# Substitutions in a nanobody against an ACT domain protein

The target was an ACT domain protein from Eubacteriales.

Target sequence: MFIKQLSVFLENKRGRLVEITELIAQAGIDLRAVSLADTSDFGILRVIVDKPDEAEKVLRAAGHTVALTDVIAVGLKDDPGQFSKAIKVLAENNIQVEYMYAFTGNHQGTAYVIMKLDDLDAGIKALNQSGATILTTDDVYNM

Starting nanobody, numbered sequentially along the chain: EVQLVESGGGVVQPGGSLRLSCVASRIGYRLRVIAWYRQTPGNQRDWLATIGEEGRTGYADSVKGRFTVSRDNAKNTVYLQMNSLRPEDTALYYCRDLLKGYWGQGTLVTVSS

Predicted starting complex, target first:
């Protein structure tokens, strides 16, 4: 099951990150995870929030280039090798991880990771068969 | 589901030029933020250029000055103009929707004498 990531294109990065985070905070929307993928000329800000549709509307109304992107949230036990096991399972099934980033905060011995895969449906099946936990939308939005 | 479609690849001599095109498979799907990548065998896809909704562009150092990304909003098409091509530019070229993460299937460019 897919969760909605905010994807924000930052053509001029000066001051944009502050503006975006303040808009989200002023709307009363909680951050779950954040990542900035950057090049020399621009960036893609990726954010998981508790109210993705509302956040998209807020950012769009302020003139930001934003969309909602389907990703998955994967729970991994905090045991040695669990992360590499999950990556190996995806690789064995010819599923490429396009990017990943961690949730903010501490989750009681479980690491939560956002993943964008080239095939989300196949990735979910492969990870479930390996015993990894795929978070529901309720899990992510109601934390 | 939206798939991006690249075209314009082919065989060209060193020093030559090609123009690649990127369109969406679904009528009515607007191209917003599009990037071009290329891939050689055994390697990951390398970012080349990006064009934003308002037409601002950015380029990797390896292609700056030789490649130009542009868009024609009336045709809902993004282009990659490749000039002064070198054998090292031989690769499979992809366009990508950077916001939604959609990829095309790629178009092959071969630069050889």
């Amino acid at each position: 099951m897919f969760i909605k990531q905010l994807s924000v294109f930052l053509e001029n990065k000066r001051g944009r990150l502050v503006e975006i985070t303040e808009l989200i905070a002023q709307a009363g929307i909680d951050l779950r995870a954040v990542s900035l993928a950057d090049t020399s000329d621009f960036g893609i800000l990726r954010v998981i929030v508790d109210k993705p549709d509302e956040a998209e509307k807020v950012l769009r109304a302020a003139g930001h280039t934003v969309a909602l992107t389907d990703v998955i949230a994967v729970g991994l036990k905090d045991d040695p090798g669990q992360f590499s096991k999950a990556i190996k399972v995806l690789a064995e099934n010819n599923i490429q991880v396009e990017y990943m980033y961690a949730f903010t905060g501490n989750h009681q011995g479980t690491a939560y990771v956002i993943m964008k895969l080239d095939d989300l449906d196949a990735g979910i099946k492969a990870l479930n068969q390996s015993g990894a936990t795929i978070l529901t939308t309720d899990d992510v939005y109601n934390m | 589901e939206v798939q991006l479609v690249e075209s314009g690849g082919g065989v060209v001599q060193p020093g030559g030029s090609l123009r690649l095109s990127c369109v969406a498979s679904r009528i009515g799907y607007r191209l917003r933020v599009i990037a071009w990548y290329r891939q050689t065998p055994g390697n990951q896809r390398d970012w080349l250029a990006t064009i934003g909704e308002e037409g601002r562009t950015g380029y990797a150092d390896s292609v700056k000055g030789r490649f130009t990304v542009s868009r024609d909003n009336a045709k809902n098409t993004v282009y990659l103009q490749m000039n002064s091509l070198r054998p090292e530019d031989t690769a499979l070229y992809y366009c990508r929707d950077l916001l939604k993460g959609y990829w095309g299937q790629g178009t092959l460019v071969t630069v050889s004498s």

All structures and binding effects here were computed rather than measured, so they remain predictions, however plausible.

## R32I, L99Y and K100N

The first mutant combined R32I in CDR1 with L99Y and K100N in CDR3, and computed binding fell sharply. All three original residues had formed hydrogen bonds: Arg32 to the backbone of the target's Val66, Lys100 to that of Leu68, and Leu99, through its own backbone, to Ser7 and Thr69. The mutant had no reliable docked structure, so the damage could not be traced. The starting design stayed.

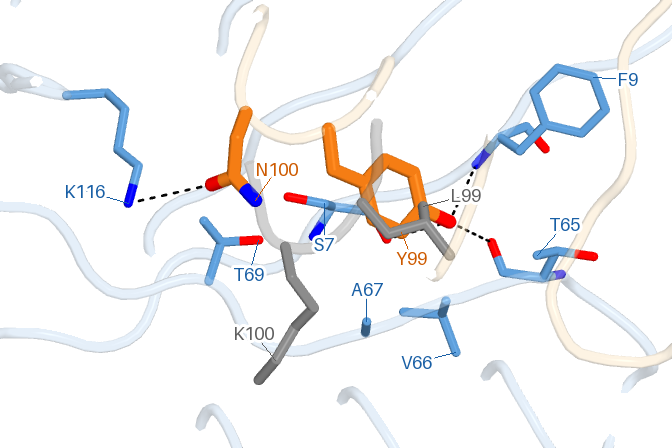
L99Y and K100N near the target's Ser7, Phe9, Ala67 and Thr69, with old side chains gray, new ones orange and target residues blue. Throughout, dashed lines are the polar contacts of just the one model drawn; the discussion ignores those that don't recur across predictions.

## V33A and E54Q

With V33A in CDR1 and E54Q in CDR2, computed binding went up. Ala33 still touched the target's Phe9, as valine had. Glu54 had sat near the target's Glu11, so neutral glutamine may have relieved a repulsion, though neither substitution was tested alone. The gain came despite lost polar contacts, including Arg32's hydrogen bond and a salt bridge from the nanobody's Arg96 to the target's Glu98. This became the best design so far.

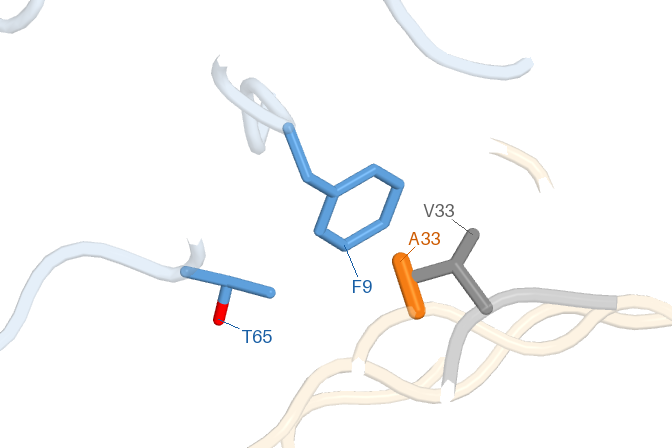
V33A beside the target's Phe9 and Thr65.

## I51V, L98E and L99E

I51V in CDR2, together with L98E and L99E in CDR3, was predicted to be very harmful. Ile51 had only brushed the target's Phe9, but Leu98 had rested on Phe9 and Phe42, and Leu99 had covered Ser7 to Phe9 and Thr65 to Ala67. No dependable binding position emerged for the mutant. Pressing two negative charges against this uncharged surface was a likely cause, since glutamate pays heavily for leaving water. None of the three was kept.

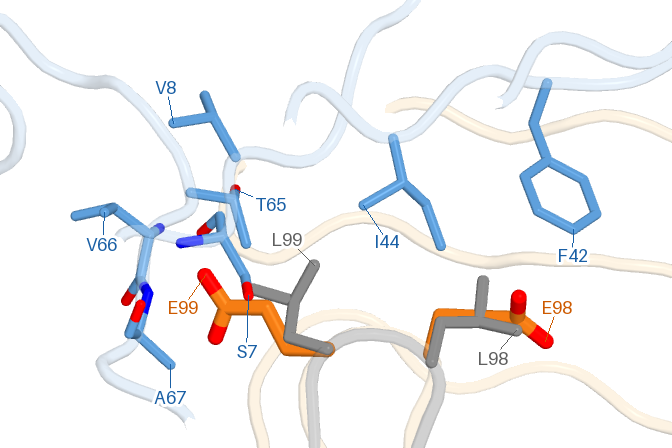
L98E and L99E laid onto the earlier design's pose, near the target's Ser7, Phe42, Ile44 and Ala67.

## G52A

G52A, in CDR2, was predicted to be helpful. Glycine had only grazed the target's Phe9 and Thr65, whereas alanine rested against Phe9. Its methyl group probably filled a small gap beside the aromatic ring, burying a little more nonpolar surface without crowding the loop. The substitution joined V33A and E54Q in the best design so far.

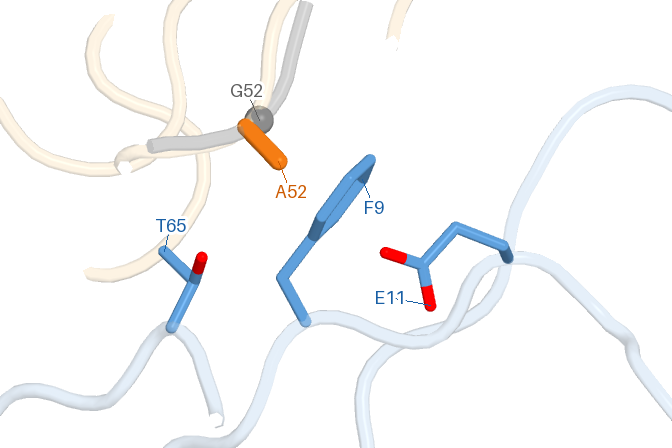
G52A beside the target's Phe9, Glu11 and Thr65.

## R56F, L99Y and K100I

Computed binding dropped steeply when R56F in CDR2 was combined with L99Y and K100I. Arg56 had formed a salt bridge with the target's Glu11, while also lying near the like-charged Arg16. Leu99 had spanned two target strands, and Lys100 had hydrogen-bonded to the backbone of Leu68. The mutant could not be placed with confidence, and no single substitution could be blamed. It did share L99Y with the first mutant, hinting that tyrosine fitted poorly there. The set was discarded.

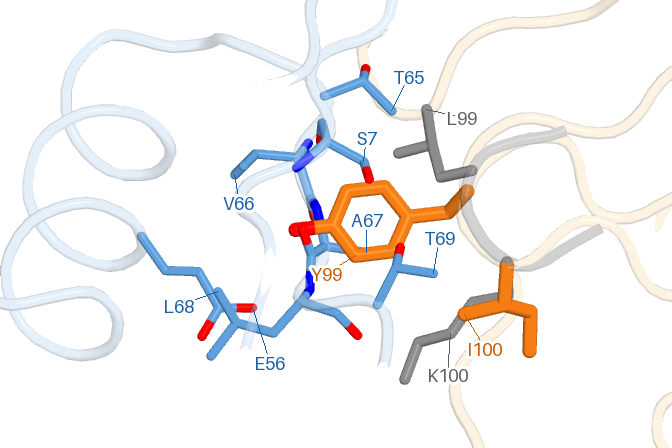
L99Y and K100I laid onto the earlier design's pose, near the target's Ser7, Ala67, Leu68 and Thr69.

## T50R, L99F and K100R

The next mutant carried T50R in CDR2 along with L99F and K100R, and its computed binding went down. Arg50 kept threonine's contacts with the target's Phe9 and Phe42 and added a hydrogen bond to the backbone of Asp41. Phe99 covered the same residues as leucine and reached Ile44, but lost the backbone hydrogen bond to Thr69. Arg100 leaned on Thr69 and gave up lysine's hold on Leu68. The larger side chains may have nudged CDR3 off the target's strand, outweighing the new contacts. The best design so far was unchanged.

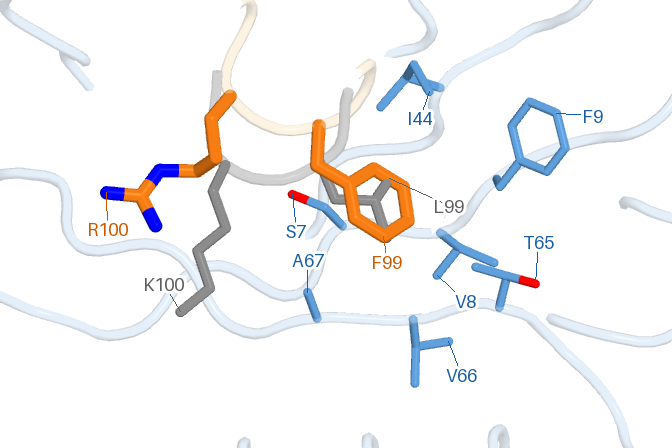
L99F and K100R near the target's Ser7, Phe9, Ile44 and Ala67.

## R32F and L98F

Pairing R32F with L98F was predicted to do a great deal of harm. Arg32 had been close to the target's Arg60, a like charge, while Phe32 settled onto Phe9, Thr65, Val66 and Ala67. Phe98 touched the same two target rings as leucine, Phe9 and Phe42. Meanwhile the nanobody's Leu99 lost its contacts with Ser7, Val8 and Phe9, and Lys100 came near the target's Lys116. The new rings seem to have competed for a surface that Leu99 already occupied well. Both were dropped.

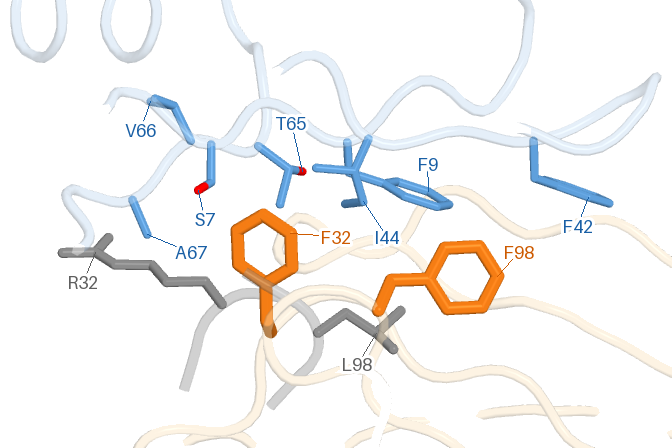
R32F and L98F near the target's Phe9, Phe42, Thr65 and Ala67.

## K100I

On its own, K100I lowered computed binding. Lysine had lain along the target's Leu68 and hydrogen-bonded to its backbone, whereas isoleucine touched only Thr69. The neighboring Leu99 gained a contact with the target's Ile44 but lost its backbone hydrogen bond to Thr69. Isoleucine is shorter than lysine and branches next to the main chain, so it may have both fallen short of Leu68 and disturbed the loop. Lysine stayed in place.

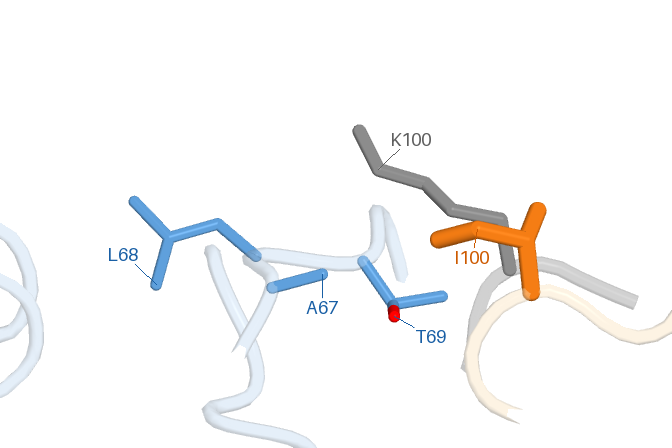
K100I beside the target's Ala67, Leu68 and Thr69.

## I34M, R56F and K100M

Together, I34M in CDR1, R56F and K100M raised computed binding. Position 34 made no lasting contact with the target before or after. Phe56 gave up arginine's salt bridge to Glu11, but it also removed the positive charge near the target's Arg16 and spread across Phe9, Glu11, Asp41 and Phe42. Met100, long and unbranched like lysine, lost the hydrogen bond to Leu68 yet lay against both Leu68 and Thr69.

Broader nonpolar contact plausibly made up for the lost polar bonds, although the credit belonged to the set. R56F had already appeared in a mutant with much lower computed binding, which suggested that its companions were the trouble there. All three substitutions were carried into the best design so far.

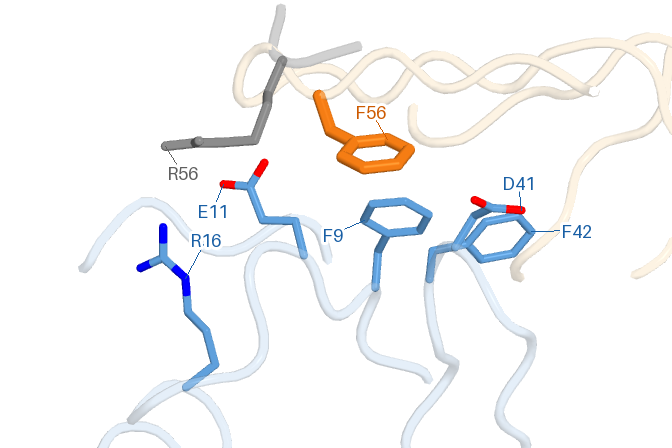
R56F among the target's Phe9, Glu11, Arg16, Asp41 and Phe42.

## Q54G

Q54G was predicted to be harmless, leaving binding about level. By this point Gln54 touched the target's Phe9 and hydrogen-bonded to Thr65, while glycine barely reached Thr65. Those glutamine contacts apparently added little, perhaps because water could satisfy the same polar groups. This fitted the idea that any benefit of E54Q had come from removing a charge. With nothing gained, glutamine was retained.

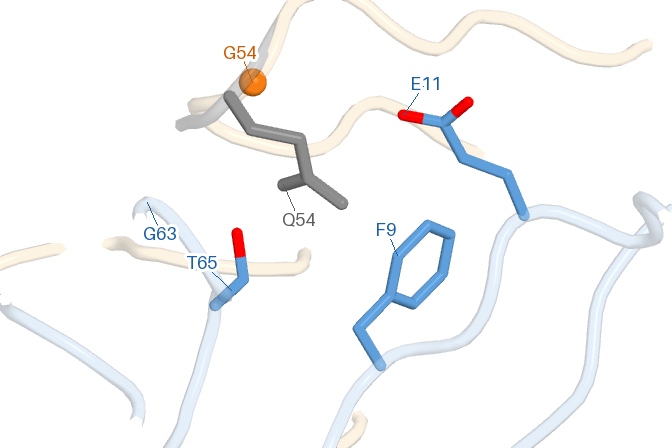
Q54G near the target's Phe9, Glu11, Gly63 and Thr65.

## E53S

Computed binding went down a long way with E53S in CDR2. Glu53 had rested on the target's Thr65, and the shorter serine hardly touched it. The effects also spread: the nanobody's Phe56 came away from Phe9 and Phe42, and Leu99 from Ile44. Glutamate may have helped to seat the loop so that other side chains could reach their partners, since its one direct contact hardly explained so large a loss. Serine was not adopted.

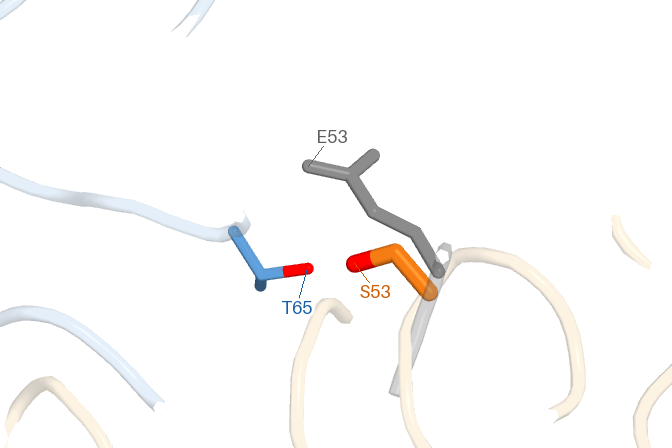
E53S beside the target's Thr65.

## F56P

F56P was predicted to be harmful. Of the four target residues that phenylalanine had covered, proline touched only Glu11, leaving Phe9, Asp41 and Phe42. The nanobody's Met100 also slipped off Leu68. Glu53 and Gln54 formed new hydrogen bonds with the target's Thr65 and Gly63, respectively, but these apparently could not replace the aromatic packing. Phe56 remained.

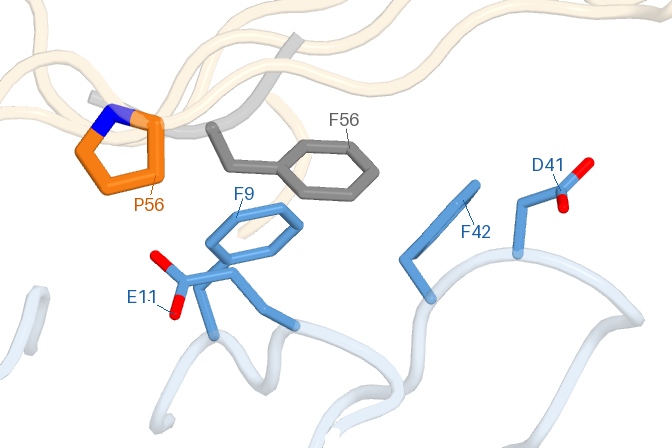
F56P near the target's Phe9, Glu11, Asp41 and Phe42.

## F56L

With F56L, computed binding fell heavily. Leucine kept contact with the target's Glu11 and Phe42 but missed Phe9 and Asp41. The nanobody's Trp47 and Leu98 both lost Phe42, and Arg32's restored hydrogen bond to Val66 did not rescue the mutant. As with proline, the result suggested that this spot needed a broad, flat ring more than it needed hydrophobicity alone. The contacts did not clearly show why leucine fared worse than proline. Phenylalanine was again kept.

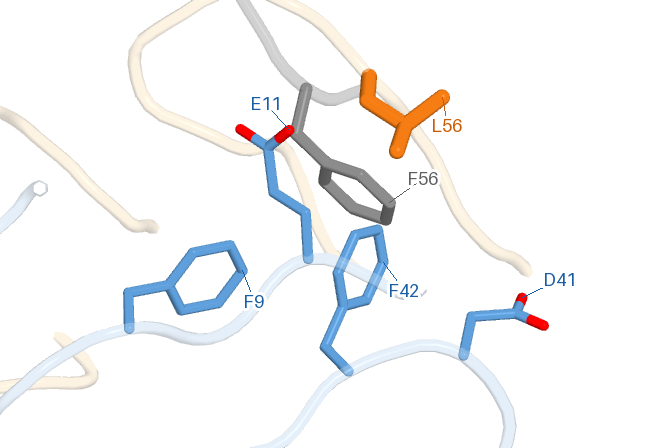
F56L near the target's Phe9, Glu11, Asp41 and Phe42.

## A52F and M100A

A52F combined with M100A was predicted to be severely harmful. Ala52 had sat against the target's Phe9, and Met100 against Leu68 and Thr69. The mutant yielded no trustworthy complex. A phenyl ring may have overfilled the space that suited a methyl group, while alanine at 100 was probably too short to reach Leu68, but the two effects could not be separated. Neither substitution went forward.

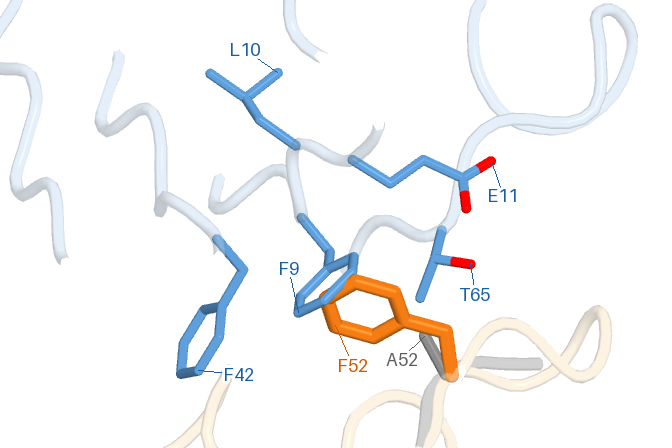
A52F laid onto the earlier design's pose, near the target's Phe9, Leu10, Glu11, Phe42 and Thr65.

## R32Y, E53V and M100I

Computed binding declined with R32Y, E53V and M100I. Tyr32 replaced a like-charge encounter with packing against the target's Arg60, and Val53 still touched Thr65, as glutamate had. Ile100 touched Thr69 but lost Leu68, just as it had when it replaced lysine. That repetition made it a reasonable suspect, though the other two were never tested alone. A new backbone hydrogen bond from the nanobody's Leu99 to the target's Ser7 did not tip the balance, and the mutant was set aside.

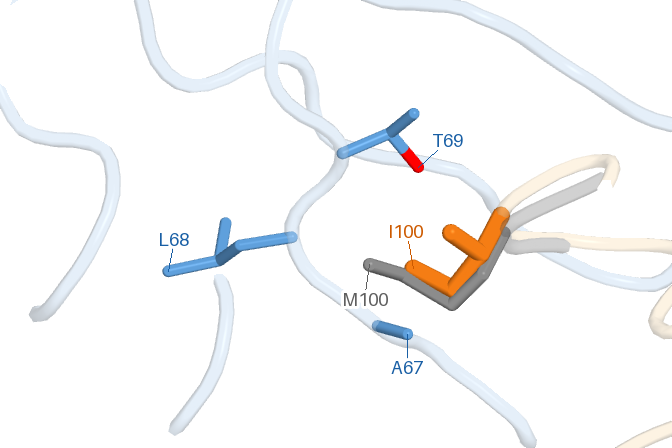
M100I beside the target's Ala67, Leu68 and Thr69.

## The final design

The best design overall carried V33A, I34M, G52A, E54Q, R56F and K100M. Its computed binding was far above that of the starting nanobody, and its interface was predicted with confidence.

Final sequence: EVQLVESGGGVVQPGGSLRLSCVASRIGYRLRAMAWYRQTPGNQRDWLATIAEQGFTGYADSVKGRFTVSRDNAKNTVYLQMNSLRPEDTALYYCRDLLMGYWGQGTLVTVSS

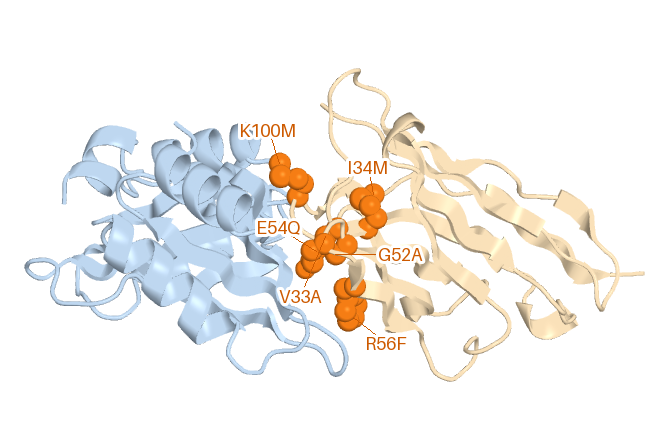
The whole final complex, with the target pale blue, the nanobody pale orange and the side chains that differ from the start as orange spheres.

## What this target wants from a binder

The predictions favored close nonpolar packing around the target's Phe9 and Phe42. The nanobody's Ala33, Thr50, Ala52 and Phe56 gathered around Phe9, while Trp47, Thr50, Phe56 and Leu98 met Phe42. Position 52 did best with a small alanine, and position 56 with an aromatic ring, which neither leucine nor proline could replace. Glutamate at 53 was worth keeping against Thr65, whereas position 54 accepted either neutral residue tried.

In CDR3, the predictions favored leucine at 98 and 99, with Leu99 lying across two target strands and hydrogen-bonding through its backbone to Thr69. Every mutant that altered either leucine had lower computed binding, though always alongside other substitutions. Position 100 suited a long, unbranched side chain that reached Leu68, such as methionine.

The computed results argued against isoleucine at 100 and serine at 53. Less certainly, they also argued against charges on the nonpolar patch and bulky rings at 32, 52, 98 or 99, where added size risked displacing contacts that already fitted.